A proline sat in a short loop of our target, just past the end of a strand, among small nonpolar side chains and with charged residues nearby. The target was a putative secreted protein from Actinophytocola, possibly just one domain of it, and the binder was a nanobody of 126 residues.

Here was the target: MTLALPENPATGFRWRLTSPLAVVSDEYFPSGTAPGGAGERVFVLLVAAAGRHEVLAELTRPWESTVKDVRTFVVDAS

And here was the starting nanobody: QVQLQESGGGLVQAGGSLRLSCAASGGTDSIRAMAWFRQAPGKAREFAAGIFTRISNSDYEDSVKGRFTISRDNAKNTMYLQMNSLKPEDTAVYYCAASTRYNVPNFNPESLYSYWGKGTQVTVSS

Predicted complex (target, then binder):
């Protein structure tokens, strides 16, 4: 399962997950060539078990506790 | 500064039940995972049960599965451990622990937890 979230690393904010699913990939993909431009952070999650899995994504800076954005994803695997 | 206070420990007969509480205060918005650890006499401290504060996942050490239930009341910033069908081998000091880390794929390692309570004694007599 893949989650793609808009991120601008020049701001210092980065998406971080709280997840019961293993994160097998966490990569940033720029959307242009200009420094400071926004792009996407792409997470690949392993869905090995059936059931409902909740994943919380928070946009934070490592040096402060402020959460700028929050997204919740629900994965129902059969 | 996060502070944790356990309560609810005591002496109980085998087969009995206890409910432990862990009240969290100070900076509690930063807590993302909480856990109970226990230390039996002469043994290393070990993971018993863990819970996320922001999603509905929890996990248990194998020897307590089906007997212990971890829960949390977010409005009160309090975590609970309901312990049923208690055995003498459950005798230990039980510690509440809290983590502010985002990436907690496994509740077990003690190094994930920056904040600890002083512990509460649980004694199960045969």
């Amino acid at each position: 399962m893949t989650l793609a979230l808009p991120e601008n690393p020049a701001t210092g904010f980065r998406w971080r997950l709280t997840s019961p699913l293993a994160v097998v990939s966490d990569e940033y993909f720029p959307s242009g060539t200009a420094p400071g431009g926004a792009g996407e952070r792409v997470f690949v999650l392993l869905v090995a078990a059936a059931g409902r899995h909740e994943v919380l994504a928070e946009l934070t800076r490592p040096w402060e506790s402020t959460v700028k954005d929050v997204r919740t994803f629900v994965v129902d695997a059969s | 500064q996060v502070q944790l206070q356990e309560s609810g420990g005591g002496l109980v007969q085998a087969g009995g039940s206890l409910r432990l509480s862990c009240a969290a205060s100070g900076g509690t918005d930063s807590i993302r995972a909480m856990a109970w650890f226990r230390q039996a006499p002469g043994k290393a401290r070990e993971f018993a049960a863990g819970i996320f504060t922001r999603i509905s996942n929890s996990d248990y050490e194998d020897s307590v599965k089906g007997r212990f239930t971890i829960s949390r009341d977010n409005a009160k910033n309090t975590m609970y451990l309901q312990m049923n069908s208690l055995k003498p081998e459950d005798t230990a000091v039980y510690y509440c622990a809290a983590s502010t880390r985002y990436n907690v794929p496994n509740f077990n390692p003690e190094s994930l937890y920056s904040y600890w309570g002083k512990g509460t004694q649980v004694t199960v007599s045969s």

Every structure and binding effect that follows was predicted, and none was measured. Numbering ran sequentially along each chain, with no antibody scheme. A script chose the substitutions, always making them in the running best, which at first was the starting nanobody.

## Mutant 1: Phe52Ser

We began in the binder's CDR2 loop with Phe52Ser. The starting design had no reliable placement on the target, so the partners of Phe52 were unknown. The Phe52Ser variant showed reduced predicted binding. It could not be placed either, leaving no contacts to explain the drop.

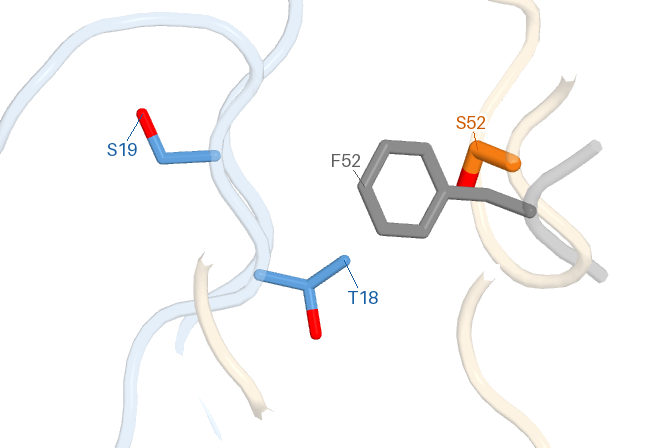
Phe52Ser is shown with the old side chain in gray, the new one in orange, and target Thr18 and Ser19 in blue. Throughout, dashed lines are the polar contacts of just the one model drawn; the description keeps to bonds found in a majority of the models.

## Mutant 2: Phe52Gln

Phe52Gln replaced the same ring with a flexible amide. Here's what it did to this binder: it lowered the predicted affinity. The pose stayed uncertain, so we could only guess that both polar replacements lacked something the ring supplied.

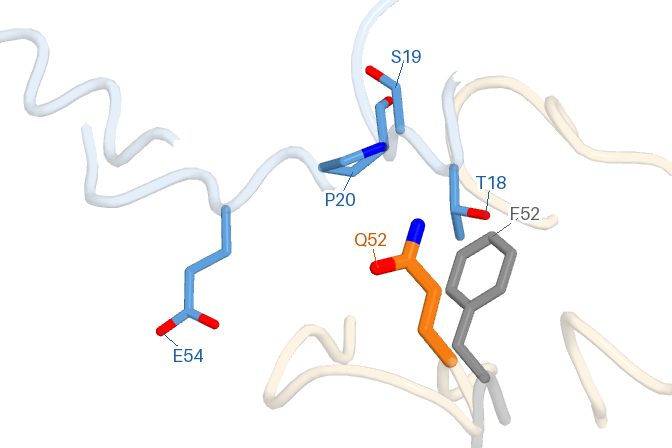
Phe52Gln appears with target Thr18, Ser19, Pro20 and Glu54.

## Mutant 3: Phe52Leu, Ser56His and Asn57Leu

Next, Phe52Leu, Ser56His and Asn57Leu changed three CDR2 residues, none with known partners. Together they were expected to weaken the complex. No dependable pose emerged, and the loss could not be assigned to any one substitution.

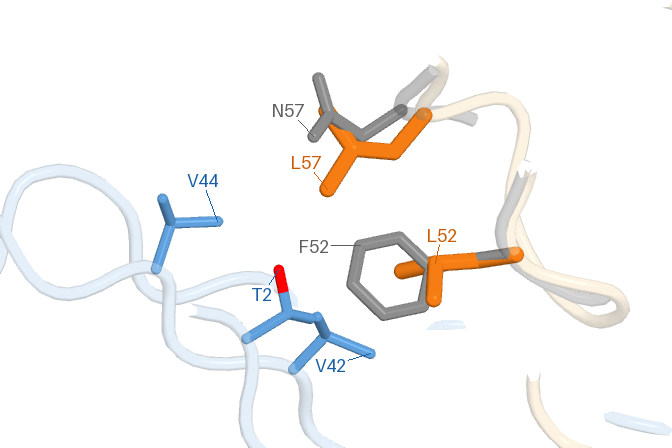
Asn57Leu and Phe52Leu are drawn with target Thr2, Val42 and Val44, the old binder overlaid on the new pose.

## Mutant 4: Tyr102Ile

Over in CDR3, Tyr102Ile exchanged an aromatic residue of unknown contacts for a branched hydrocarbon. Relative to the running best, it was predicted to be detrimental to binding. Isoleucine gave up both a ring and a hydroxyl, but with the placement unresolved, we could not tell whether either mattered.

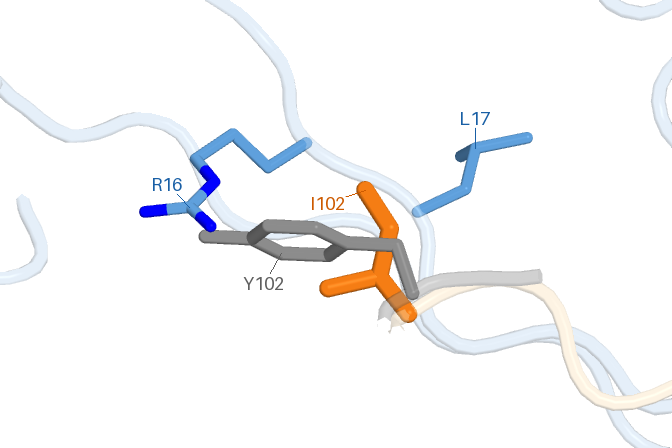
Tyr102Ile is shown with target Arg16 and Leu17, the old binder laid onto the new pose.

## Mutant 5: Ile55Thr and Tyr102Ile

Tyr102Ile returned alongside Ile55Thr, which made a CDR2 side chain smaller and more polar. Neither original residue had established partners. This variant showed reduced binding in the prediction, and again offered no trustworthy structure to say why.

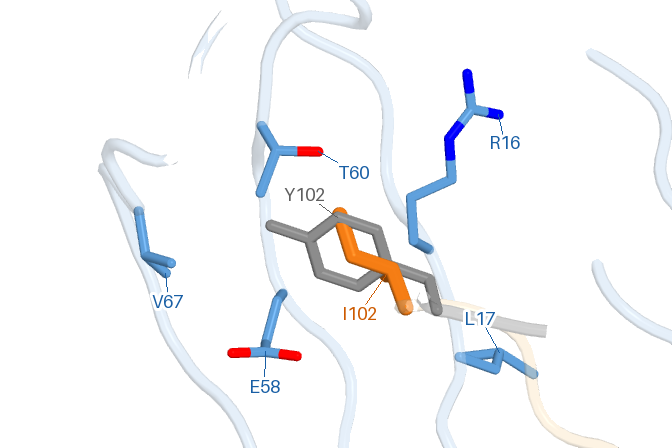
Tyr102Ile appears with target Arg16, Leu17, Glu58, Thr60 and Val67.

## Mutant 6: Ile55Lys

Ile55Lys put a positive charge in place of that CDR2 isoleucine, whose surroundings were still unknown. What did it do to this binder? It lowered the computed affinity. The nanobody's position remained in doubt, and so did the cause.

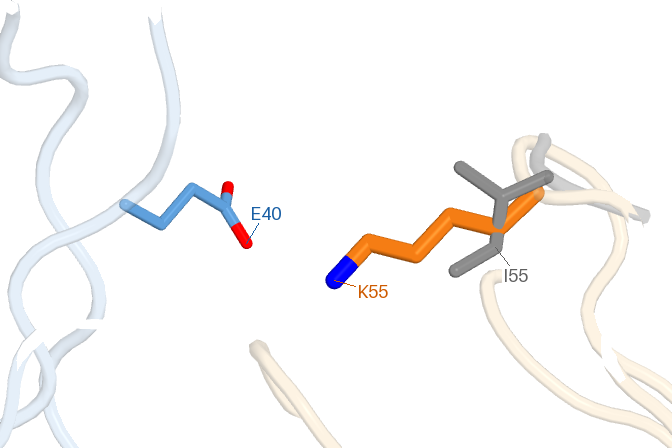
Ile55Lys is drawn with target Glu40, the old binder superimposed on the new pose.

## Mutant 7: Tyr102Arg

Tyr102Arg put a positive charge in place of the CDR3 tyrosine, which likewise had no assigned partners. This substitution was expected to strengthen the complex greatly, and the mutant became the running best.

Now we had a credible pose. Binder Arg102 lay against target Arg16 and Leu17, hydrogen-bonded to Thr18 and formed a salt bridge with Glu58, while its backbone paired with that of Ser19. A side chain able to both pack and make polar bonds here probably helped settle CDR3 along the end of the target's strand.

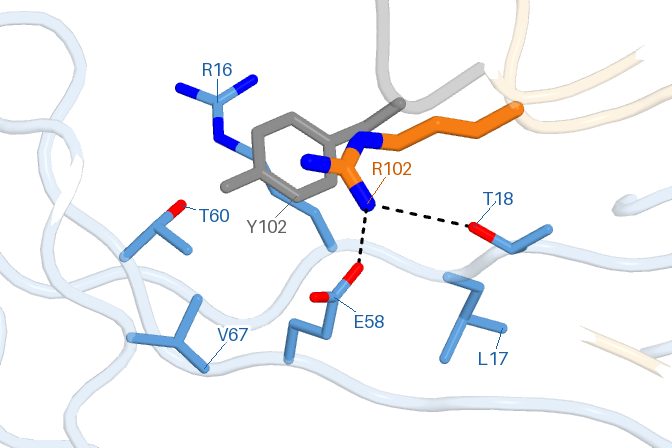
Tyr102Arg is shown among target Arg16, Leu17, Thr18, Glu58, Thr60 and Val67.

## Mutant 8: Ile55Leu and Arg102Lys

Ile55Leu altered a residue resting on target Thr18, Pro20, Glu54 and Leu56, and Arg102Lys altered the arginine we just met. Relative to the running best, the pair was predicted to be highly detrimental to binding, and the defined pose disappeared. Hydrophobic character and charge were both conserved, so shape or hydrogen-bond geometry presumably mattered at one or both positions.

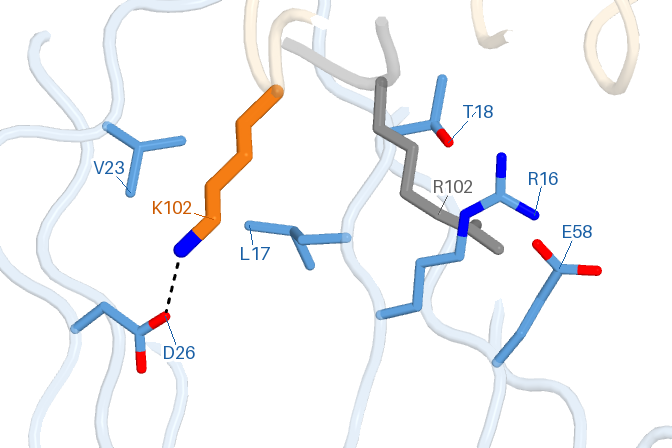
Arg102Lys appears with target Arg16, Leu17, Thr18, Val23, Asp26 and Glu58.

## Mutant 9: Asn103Arg

Asn103Arg replaced a CDR3 residue that hydrogen-bonded to the target's backbone at Ser19, Leu21 and Val23, and leaned on Ala22 and Val23. The variant showed sharply reduced predicted binding and could not be reliably placed. With these particular binder neighbours, the short amide may have held the target loop in a way that arginine could not.

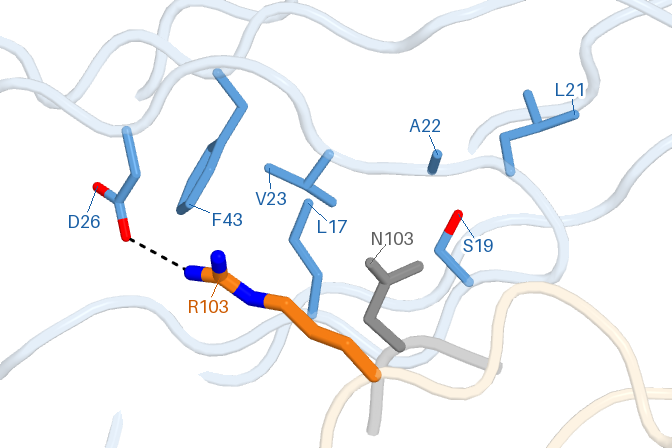
Asn103Arg is drawn with target residues including Ser19, Leu21, Ala22, Val23 and Asp26.

## Mutant 10: Arg32Gln and Asn57Asp

Arg32Gln changed a CDR1 residue that formed a salt bridge with target Glu58. Asn57Asp changed a CDR2 residue that touched target Pro20 and hydrogen-bonded to the backbone of Arg52 and Glu54. Here's what the pair did: it raised the predicted affinity, and both were carried forward.

Binder Gln32 only grazed target Thr18. Binder Asp57 kept the contact with Pro20 and the bond to the Glu54 backbone, and now packed against and hydrogen-bonded to target His53. Elsewhere, binder Arg54 gained a hydrogen bond to Thr18. These gains perhaps outweighed the lost salt bridge and the new acid's closeness to target Glu54, though neither substitution was tested alone.

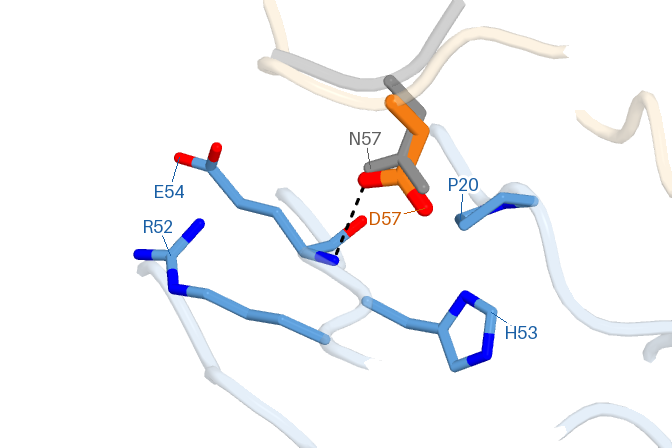
Asn57Asp is shown with target Pro20, Arg52, His53 and Glu54.

## Mutant 11: Arg102His, Asn103Arg and Asn106Asp

Arg102His, Asn103Arg and Asn106Asp came together in CDR3. Binder Arg102 had its earlier contacts, including the Glu58 salt bridge, but sat near the like charge of target Arg16. Binder Asn103 held the target loop's backbone, and Asn106 had no lasting partner. The combination was expected to strengthen the complex, and it became the running best.

Binder His102 packed against target Arg16 and Thr18, retaining the hydrogen bond to Thr18 and the backbone pairing with Ser19. Binder Arg103 lay on Val23 and formed a salt bridge with Asp26, while Asp106 still found no steady partner. Elsewhere, binder Asp57 was no longer close to the charge of target Glu54, although binder Arg54 now approached that of Arg16.

So Asn103Arg, damaging alone, was accommodated in company. Possibly a smaller, mostly neutral histidine next door eased the crowding of positive charges, but the credit belonged to the set.

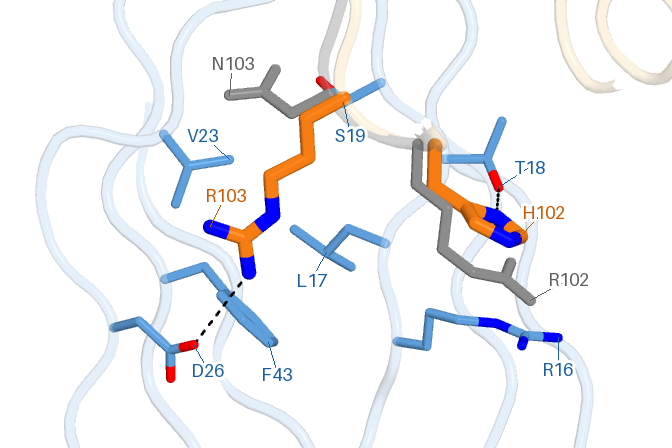
Arg102His and Asn103Arg appear with target residues including Arg16, Thr18, Ser19, Val23 and Asp26.

## Mutant 12: Phe52Asn, Ile55Arg and His102Glu

This mutant combined Phe52Asn, Ile55Arg and His102Glu. On the target, Phe52 had covered Thr18, Ser19 and Pro20; Ile55 had touched Thr18, Pro20 and Glu54; and His102 had engaged Arg16, Thr18 and Ser19. Against the running best, the trio was computed to be very detrimental to binding. No firm pose survived, plausibly because the nonpolar cover over Pro20 was gone, though the glutamate could also have contributed.

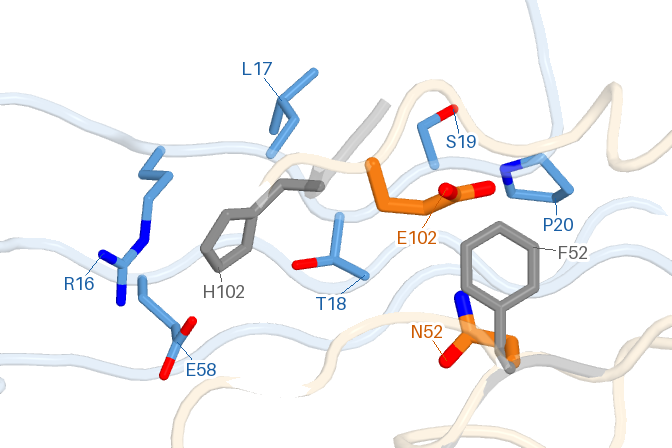
His102Glu and Phe52Asn are laid onto the earlier design's pose, with target Arg16 through Pro20 and Glu58.

## Mutant 13: Ser56Tyr and Asp57Asn

Ser56Tyr enlarged a serine that hydrogen-bonded to target Arg52 and, through its own backbone, to Glu54. Asp57Asn reverted the residue that met target Pro20, His53 and the Glu54 backbone. The variant showed greatly reduced binding in the model.

Both positions kept their bonds to Glu54, and Asn57 still touched Pro20. However, their links to target Arg52 and His53 vanished, as did the bond from binder Arg54 to Thr18. Thinning that polar network was the likely cost.

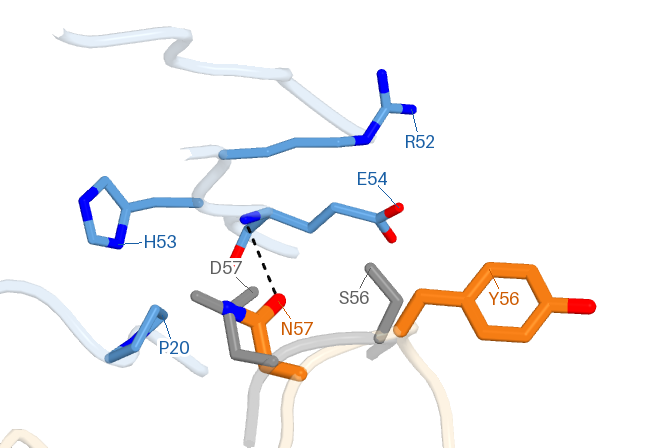
Asp57Asn and Ser56Tyr are drawn with target Pro20, Arg52, His53 and Glu54.

## Mutant 14: Ser58Thr

Ser58Thr added a methyl group to a CDR2 residue with no persistent target contact. Here's what that did: it lowered the predicted affinity steeply.

The threonine made no steady contact either. Binder His102 gained a hydrogen bond to target Arg16, but binder Phe52 lost touch with Ser19, and binder Arg54 lost both its bond to Thr18 and its closeness to Arg16. The branched side chain may have shifted CDR2, acting on the interface indirectly.

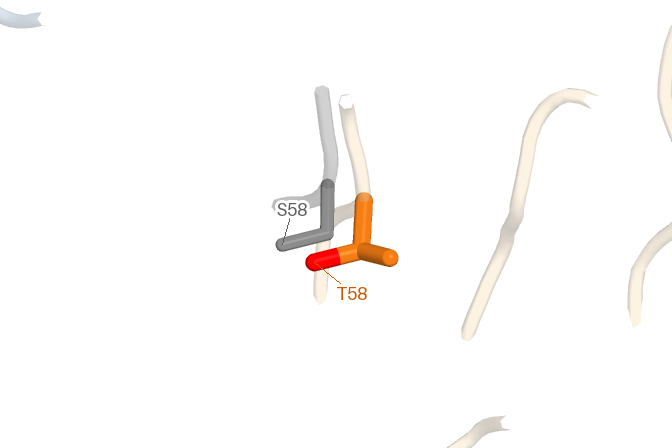
Ser58Thr is shown with no target residue near enough to draw.

## Mutant 15: Ser111Glu

Ser111Glu introduced an acid at a CDR3 position that did not consistently touch the target. It was expected to weaken the complex severely. The pose became uncertain, and the contacts offered no explanation.

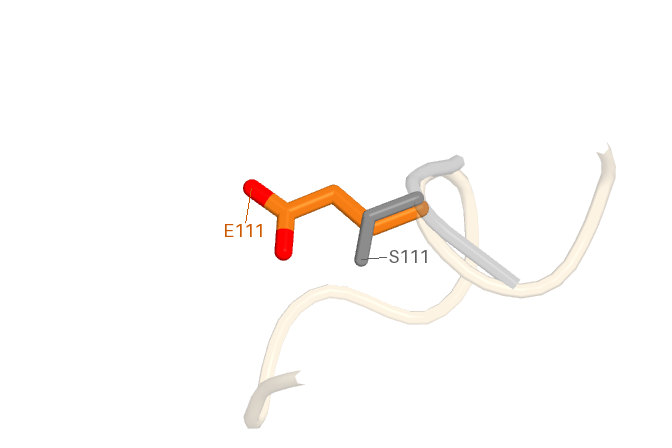
Ser111Glu is overlaid on the earlier design's pose, with no target residue in drawing range.

## Mutant 16: Arg54Trp

Arg54Trp replaced the CDR2 arginine that hydrogen-bonded to target Thr18, rested on Leu56 and formed a salt bridge with Glu58, all near the positive Arg16. Relative to the running best, it was predicted to be strongly detrimental to binding, and no clear placement remained. Any relief from repulsion apparently failed to make up for losing the salt bridge and fitting in a bulky ring.

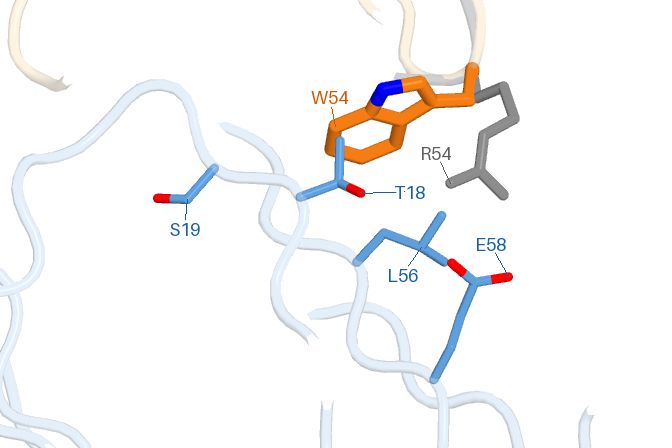
Arg54Trp is laid onto the earlier design's pose, with target Thr18, Ser19, Leu56 and Glu58.

## Mutant 17: Asp57Tyr, His102Phe and Pro105Phe

Asp57Tyr, His102Phe and Pro105Phe brought in large aromatic side chains. Asp57 had contacted target Pro20, His53 and Glu54, His102 had met Arg16, Thr18 and Ser19, and Pro105 had sat against Ala22. The variant showed much weaker predicted binding, with no dependable pose. Lost hydrogen bonds, added bulk and a looser CDR3 were all possible causes that we could not separate.

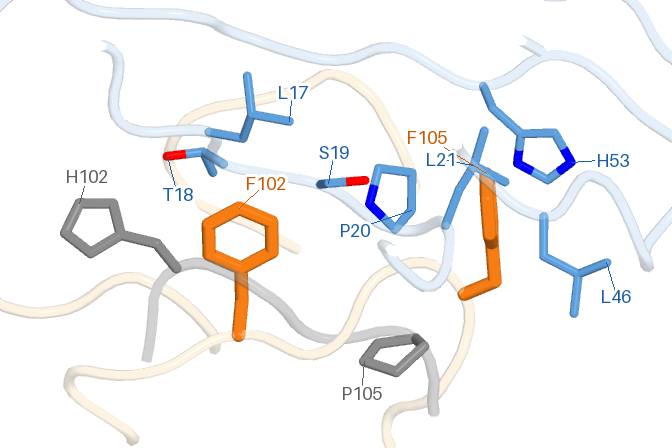
His102Phe and Pro105Phe are superimposed on the earlier design's pose, with target Leu17 through Leu21, Leu46 and His53.

## Mutant 18: Arg54Ile and Asp57Gln

Arg54Ile and Asp57Gln neutralized two CDR2 residues, the first touching target Thr18, Leu56 and Glu58, the second Pro20, His53 and Glu54. What did they do to this binder? They cut the computed affinity by a wide margin and left the pose unresolved. As with tryptophan, losing the arginine's polar bonds was a plausible reason, although the glutamine may have shared the blame.

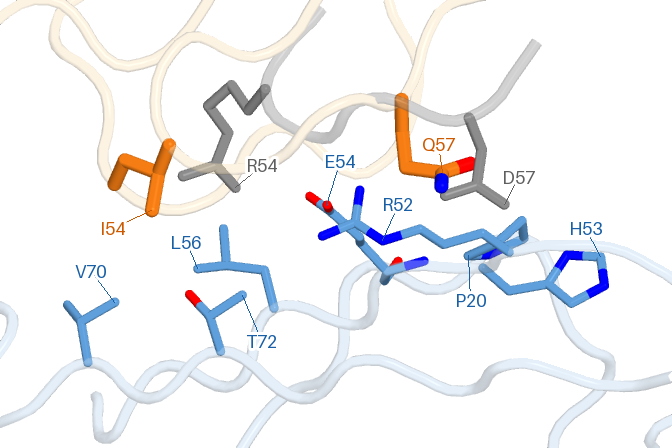
Asp57Gln and Arg54Ile appear with target residues including Pro20, Arg52, His53, Glu54 and Leu56.

## What the target wanted

The overall best was mutant 11, with a confidently modelled interface and far better predicted binding than the start. It carried Arg32Gln, Asn57Asp, Tyr102His (by way of arginine), Asn103Arg and Asn106Asp.

Its sequence was: QVQLQESGGGLVQAGGSLRLSCAASGGTDSIQAMAWFRQAPGKAREFAAGIFTRISDSDYEDSVKGRFTISRDNAKNTMYLQMNSLKPEDTAVYYCAASTRHRVPDFNPESLYSYWGKGTQVTVSS

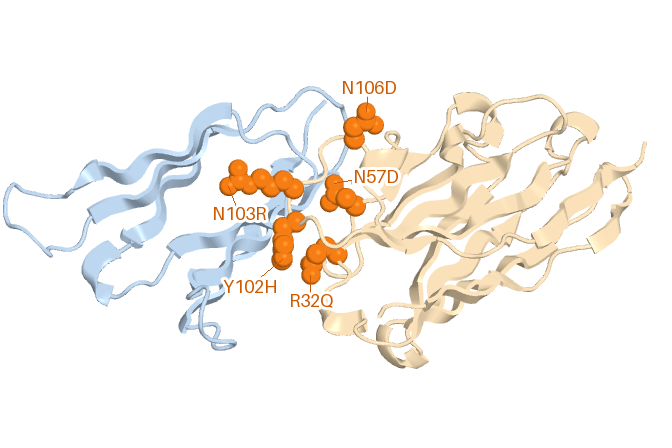
The whole final complex is shown with the target in pale blue, the binder in pale orange, and side chains that differ from the start as orange spheres.

The predictions favored a binder that gripped target Thr18, Ser19 and our opening proline, Pro20, using CDR2 and CDR3 together. In CDR3, the backbones of His102 and Val104 paired with target Ser19, and Pro105 rested on Ala22. Position 102 did best with a side chain that packed against Arg16 and hydrogen-bonded to Thr18, as arginine and histidine did. Position 103 took either an asparagine holding the target's backbone or, alongside His102 and Asp106, an arginine reaching Asp26.

In CDR2, the predictions favored nonpolar Phe52 and Ile55 over target Thr18 and Pro20, surrounded by polar partners: binder Arg54 for target Thr18 and Glu58, a small Ser56 for target Arg52, and Asp57 for target His53.

They disfavored mutants that made the nonpolar pair polar or put bulky, hydrophobic groups in place of those polar partners, although much of that evidence came from combined substitutions. They also favored leaving binder Ser58 and Ser111 alone: neither steadily touched the target, yet the substitution tried at each came at a large predicted cost.